Reading the interface between a minibinder and dynein light chain

The starting design is a 94-residue minibinder that lays its fourth strand alongside a strand of its target, the eukaryotic dynein light chain.

Target sequence: MSKPVEHKVVIKSVDMADEMQTDCIDVITSAVEKFSVEKDMAASIKREFDKKYQPTWHCIVGKRFGSYVTHETRHFIYMYIDEYAVLLFKSG

Starting binder: MRKEVKFPNMTIVLEEDKELGVVDLIIHRKDGSAFAGNIPAKMEKAVEKQLELVEKIEELAKEGKSDDSEEVQELVEELEDYRMEKVEEAQKEQ

Structure prediction before any mutation:
């Protein structure tokens, strides 16, 4: 029997519909499991969201960053998965 | 530690996560402007300064000052500028 892969997810700030938030957590978790480079994680997450929820999404993944952005209403999440801070929002 | 100041059009959160060893600052405005990021909790003087600024903003809120008053806006700008400076210091250049 295989052990489930577990990650610690903490939502820090969100302005997003519940279903979309659940999709964020799933997509972000998959990206962290699939890629080892933060830029590749961010690119994967952004592409998934552009495809499912239409362009234009922006994503930052890192252990240490600051940000100042303007987002479309109901299209913003800032969260942690393990040590990674993830910012995902739609603008444009 | 967690400090939250709520205005009708702006929420400020300064929060430490002891497990991750970081302190987040999140300033989220009703118009969709969002300032978000973390610094290492071990930057103790920086954390203390930011907490001091947030506490000053909280006092103005308790006095009935609005989020668009000059006094509140000046402190929020100072907090934002200071935090970005400390984020840059925490990031190692490679």

Binder Gly32, Ala34, Ala36 and Asn38 pair backbone to backbone with target His71, Val69, Ser67 and Phe65. The binder's third strand covers target Tyr78 and Tyr80, while its second helix rests against target residues from Arg64 to Tyr68. All structures and outcomes here are computed predictions, not measurements. Every replacement is in the binder, and each variant is compared with the current lead, initially the starting design.

Q: How do N38D and V87A affect the bound state?

A: It is predicted to be greatly destabilised. Binder Asn38 hydrogen-bonds to target Tyr80 and the Lys63 backbone, while helical Val87 touches target Phe65 and Gly66. The variant has no reliable placement. Aspartate lacks asparagine's hydrogen-bond donor and alanine offers less surface, so either could be responsible.

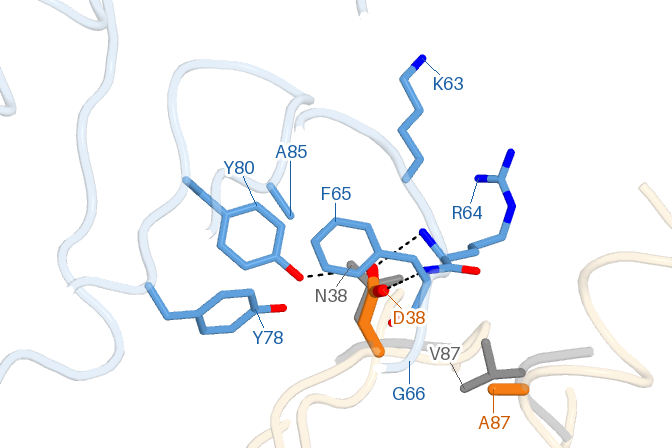
N38D and V87A near target Lys63, Phe65, Gly66 and Tyr80, with old side chains gray, new ones orange and target residues blue. Only one of the repeated predictions is pictured each time, with dashes for its possible hydrogen bonds; the discussion ignores those that don't recur across predictions.

Q: With D24F and E80A, is the complex more or less stable?

A: Much less stable in the prediction, with no trustworthy docking. Third-strand Asp24 forms a salt bridge with target Lys12 and hydrogen bonds with Tyr78 and Tyr80, which phenylalanine cannot reproduce. Trimming binder Glu80, on the helix against target Tyr68, may also matter.

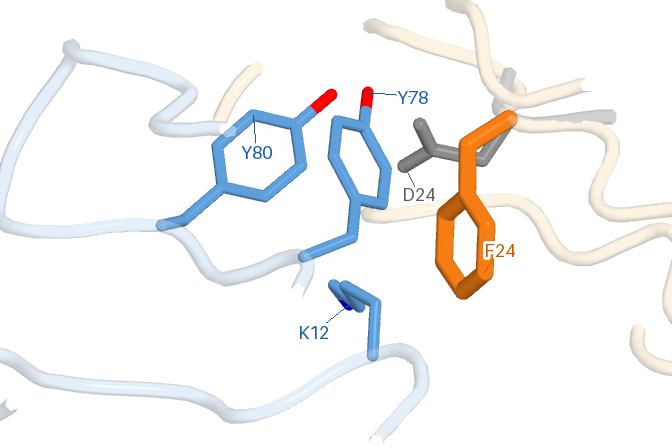
D24F with target Lys12, Tyr78 and Tyr80.

Q: Is L20A with A34G better, worse or the same as the current lead?

A: Far worse for predicted binding. Binder loop residue Leu20 leans on target Tyr80 and Glu83, and Ala34 on target Phe76. Both replacements remove nonpolar surface, and glycine may loosen the strand, but the variant's position is too uncertain to inspect.

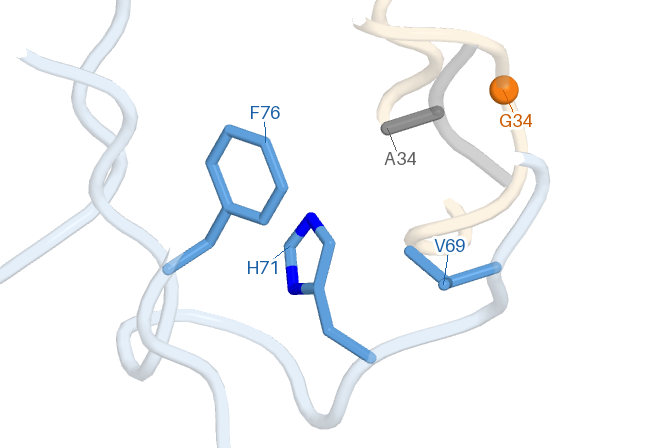
A34G with target Val69, His71 and Phe76.

Q: What do A34K and P40V do to the bound state?

A: They sharply destabilise the modelled complex, leaving no convincing arrangement. Lysine brings a long, charged chain to where a methyl group meets target Phe76, and valine replaces the proline against target Arg64. Their effects cannot be separated.

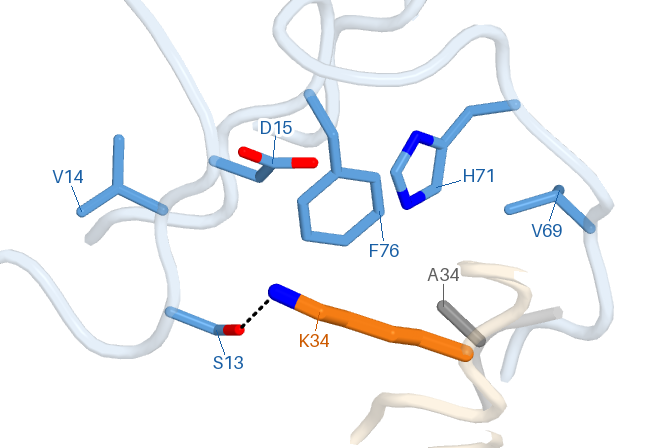
A34K with target Ser13, Asp15, His71 and Phe76.

Q: Would A34E alone make the complex more or less stable?

A: Far less stable, as computed. This replacement is enough to leave the binder without a dependable fit. The spot beside target Val69 and Phe76 probably cannot accommodate glutamate's length and charge.

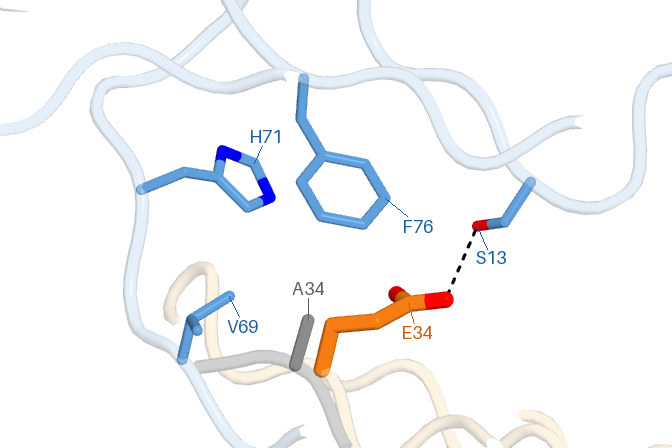
A34E with target Ser13, Val69, His71 and Phe76.

Q: How does A34L compare with the current lead?

A: Predicted binding is worse. Leucine keeps the backbone pairing and the contact with target Phe76, and adds packing against Val69, but binder His28 loses its hydrogen bond to target Ser13. The extra bulk may disturb its neighbours, so more contact need not mean a better fit.

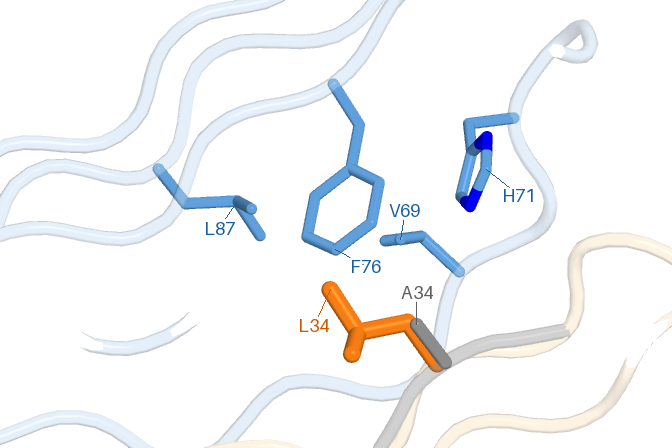
A34L with target Val69, Phe76 and Leu87.

Q: What is the impact of A34S and Q91H on the bound state?

A: It is destabilised in the prediction. Binder Ser34 adds a hydrogen bond to target His71, and helical His91 keeps glutamine's bond to the target Arg64 backbone while packing against that residue. However, although binder His28 gains contact with target Asp15, it loses its bond to Ser13, and binder Met84 and Val87 lose contact with target Gly66 and Phe65, respectively. These losses may outweigh the gains.

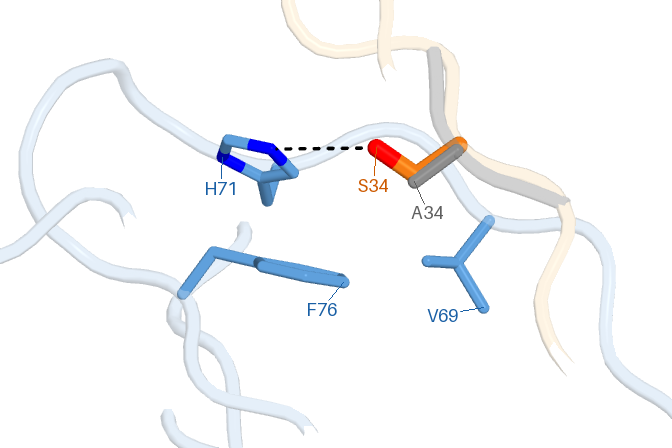
A34S with target Val69, His71 and Phe76.

Q: If G32H and N38Y go in, is the complex more or less stable?

A: It is expected to be much less stable, and no clear binding mode emerges. Binder Gly32 and Asn38 hold opposite ends of the strand pairing, at target His71 and Phe65. A ring could crowd either end, and tyrosine sacrifices the amide that bonds to target Lys63 and Tyr80.

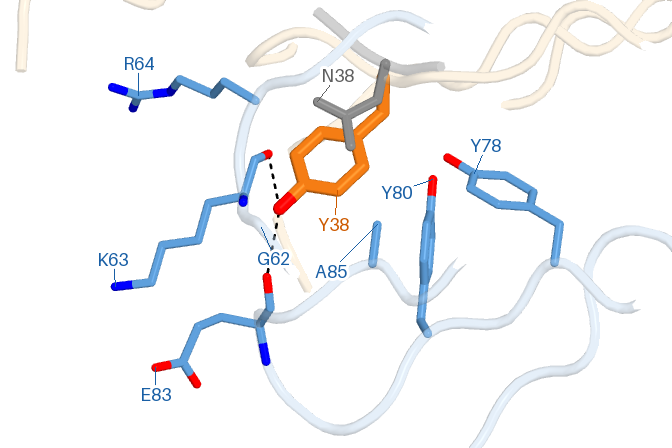
N38Y with target Lys63, Arg64, Tyr78 and Tyr80.

Q: Is L20F with D31F better, worse or the same?

A: Far worse by prediction, with no credible placement. Both are loop positions: binder Leu20 sits against target Tyr80 and Glu83, while Asp31 only grazes target Thr70. A rigid aromatic ring may fit poorly at either.

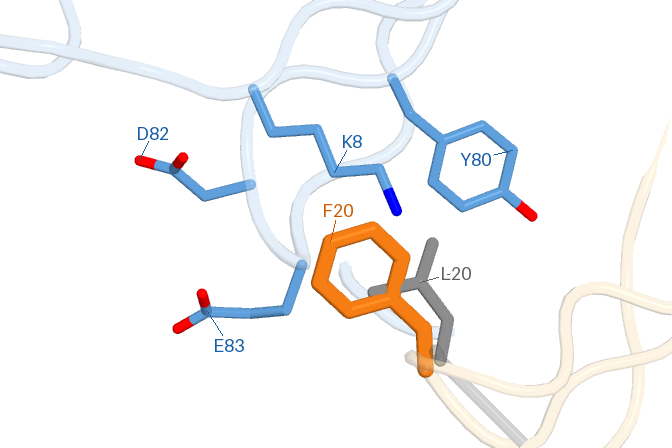
L20F with target Lys8, Tyr80, Asp82 and Glu83.

Q: How does the bound state respond to D24W and I26L?

A: It is heavily destabilised in the model, and the docking becomes unreliable. Tryptophan cannot mimic aspartate's polar links to target Lys12, Tyr78 and Tyr80. Leucine also shifts the branching of third-strand Ile26, which fits against target Lys12, Ser13 and Tyr78. Either could contribute.

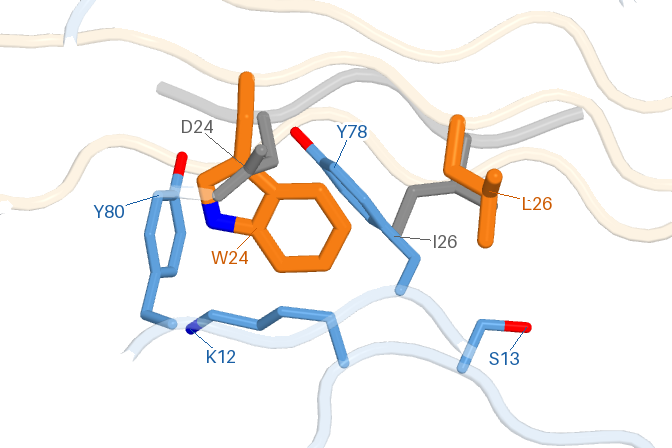
D24W and I26L with target Lys12, Ser13, Tyr78 and Tyr80.

Q: Would A36V leave the complex more or less stable?

A: More stable, as predicted, and this variant becomes the current lead. Valine retains the backbone pairing with target Ser67 and the packing against Tyr78, and now reaches Leu87. It suits strands and plausibly fills spare hydrophobic space. Meanwhile, binder Asp17 gains a salt bridge to target Lys12 as Asp24 loses its own, binder Ser33 bonds to target Thr70, and binder His28 settles against target His71.

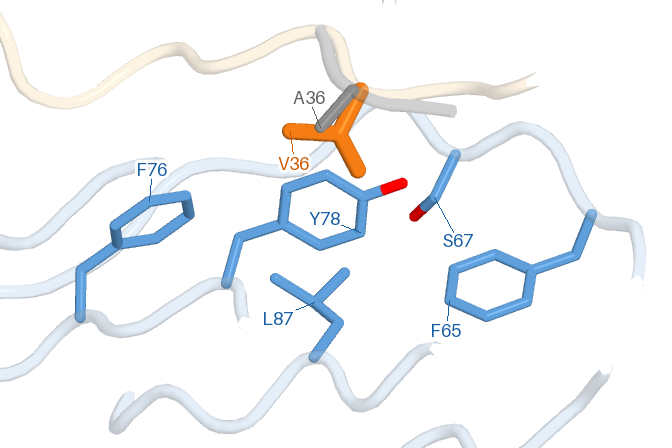
A36V with target Ser67, Tyr78 and Leu87.

Q: How does D24Q with A34M fare against the current lead?

A: Computed binding is far worse, with no well-defined complex. Binder Asp24 bonds to target Tyr78 and Tyr80 in the lead, and the longer, neutral glutamine may miss that geometry. Methionine could also crowd the space by target Phe76.

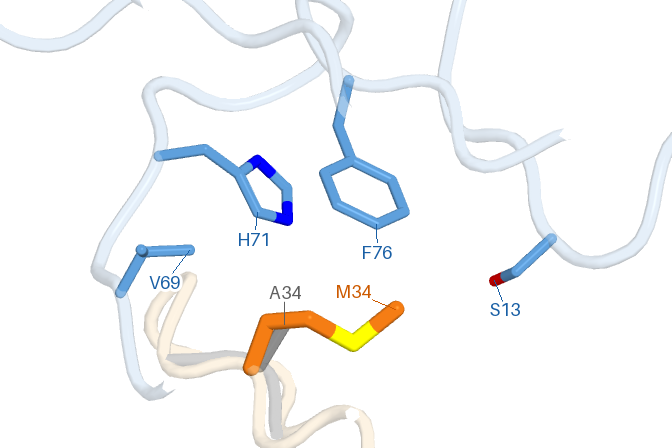
A34M with target Ser13, Val69, His71 and Phe76.

Q: What does L20A alone do to the bound state?

A: It is predicted to destabilise it strongly. Leucine's packing against target Tyr80 disappears, and alanine finds no lasting contact. Binder Gln91 also stops packing against target Arg64. The salt bridge from binder Asp24 to target Lys12 returns, and the Val36 backbone gains a bond to target Ser67, but these apparently cannot compensate.

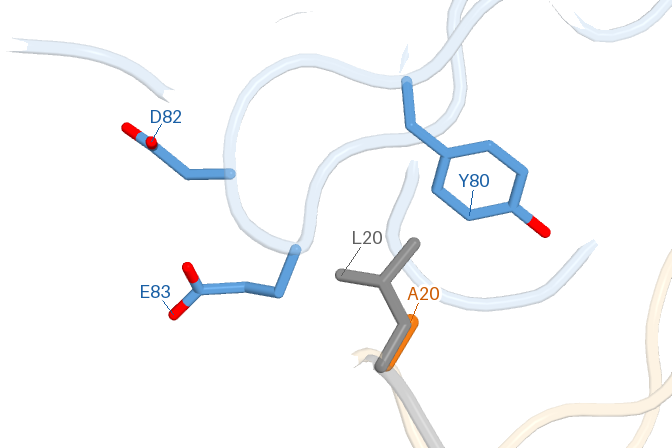
L20A with target Tyr80, Asp82 and Glu83.

Q: With L20N, is the complex more or less stable?

A: Much less stable in the model. Asparagine is close to leucine in size but polar, and merely brushes target Tyr80, Asp82 and Glu83. The same gains appear as with alanine, while binder Asp24, Ser33 and Gln91 lose interactions with target Tyr78, Thr70 and Arg64, respectively. Leucine's shape and nonpolar character both seem to matter.

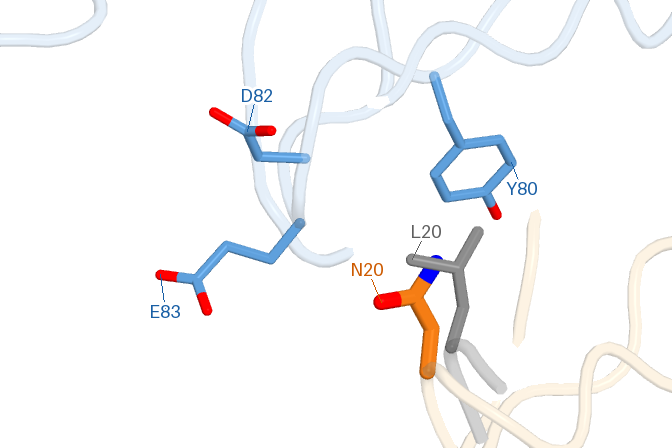
L20N with target Tyr80, Asp82 and Glu83.

Q: Is D31N with S33E better, worse or the same?

A: Better for predicted binding, and both join the current lead. On the pairing strand, Glu33 trades serine's hydrogen bond to target Thr70 for a hydrogen bond and packing with Tyr68. Binder Asn31, like aspartate, only skims target Thr70, and a bond from the binder Gly32 backbone to target His71 drops out. Glutamate's reach may help, though neither replacement is tested alone.

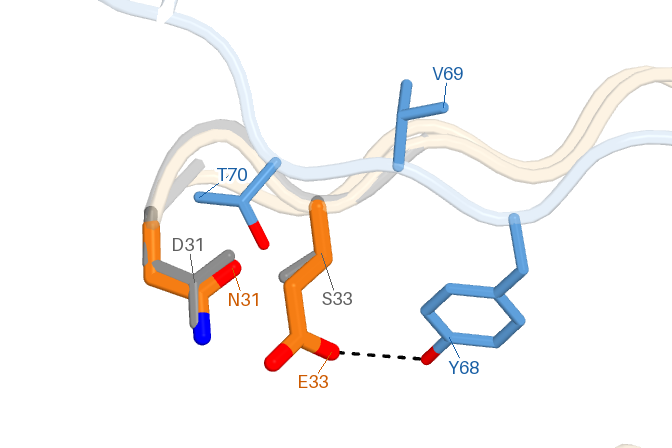
S33E and D31N with target Tyr68, Val69 and Thr70.

Q: How do H28Q and E80I affect the bound state?

A: It is stabilised in the prediction, and both are carried forward. Third-strand Gln28 keeps histidine's hydrogen bond and packing with target His71 but leaves Phe76. Binder Ile80 hardly meets target Tyr68, like the glutamate it replaces. Binder Phe35 and Val36 pick up packing with target Ser67 and Leu87, while target Tyr68 loses its bond to binder Arg29 and its packing with Glu33. These mixed changes do not clearly explain the gain.

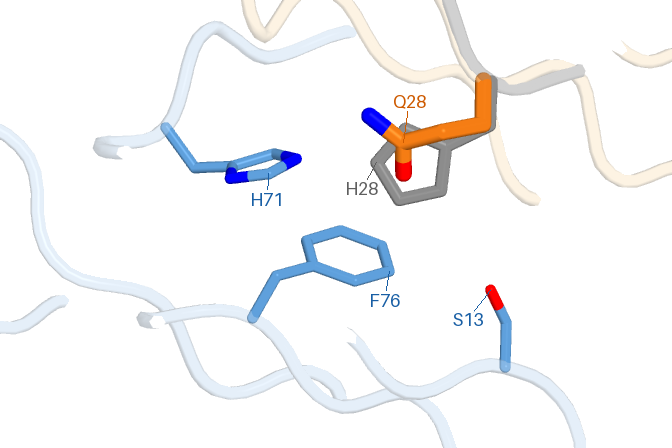
H28Q with target Ser13, His71 and Phe76.

Q: Would E33M and I39V make the complex more or less stable?

A: About equally stable, as computed, so the current lead stays. Methionine swaps the hydrogen bond to target Tyr68 for packing, and binder Ile80 also closes against that tyrosine, perhaps an even trade. Fourth-strand position 39 scarcely reaches target Arg64 with either side chain.

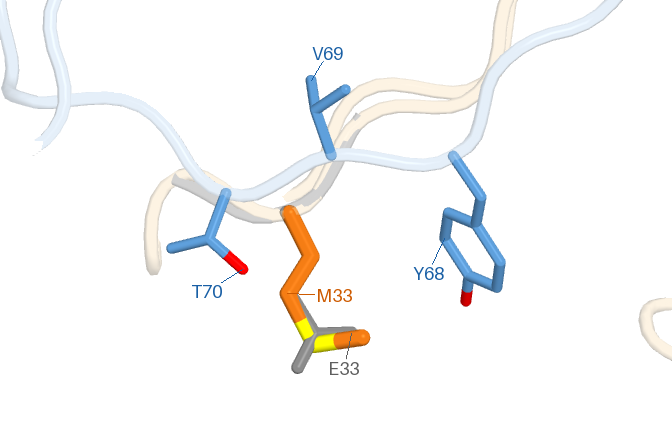
E33M with target Tyr68, Val69 and Thr70.

The best design overall carries H28Q, D31N, S33E, A36V and E80I. Its predicted binding is far better than the starting design's, and its interface is modelled with confidence.

Final binder: MRKEVKFPNMTIVLEEDKELGVVDLIIQRKNGEAFVGNIPAKMEKAVEKQLELVEKIEELAKEGKSDDSEEVQELVEELIDYRMEKVEEAQKEQ

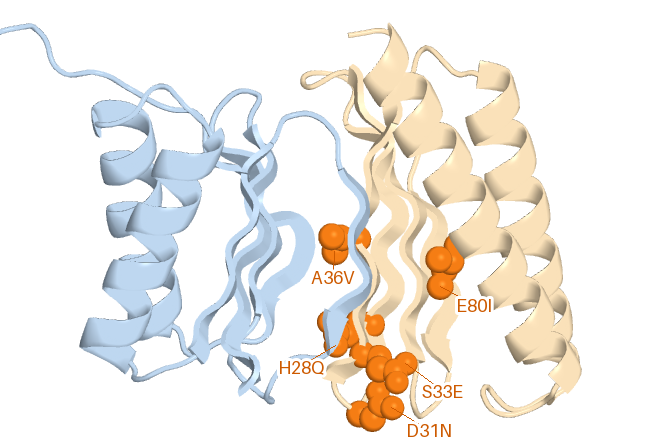
The whole final complex, with the target pale blue, the binder pale orange and side chains that differ from the start as orange spheres.

The predictions favor a binder strand paired with the target from Phe65 to His71, with carefully sized side chains: alanine at binder position 34 beside target Phe76, and valine at 36 against target Tyr78 and Leu87. They also favor leucine at 20 on target Tyr80. Binder Asp24 and Asn38 supply hydrogen bonds around target Tyr78 and Tyr80 and look worth keeping, although each is only ever changed alongside another residue.

There appears to be more freedom at binder position 33, where glutamate or methionine reaches target Tyr68, and at 28, where glutamine or histidine bonds to target His71. The predictions argue most directly against extra bulk or negative charge at 34 and small or polar side chains at 20, and more tentatively against aromatic rings at 20, 24 and 38.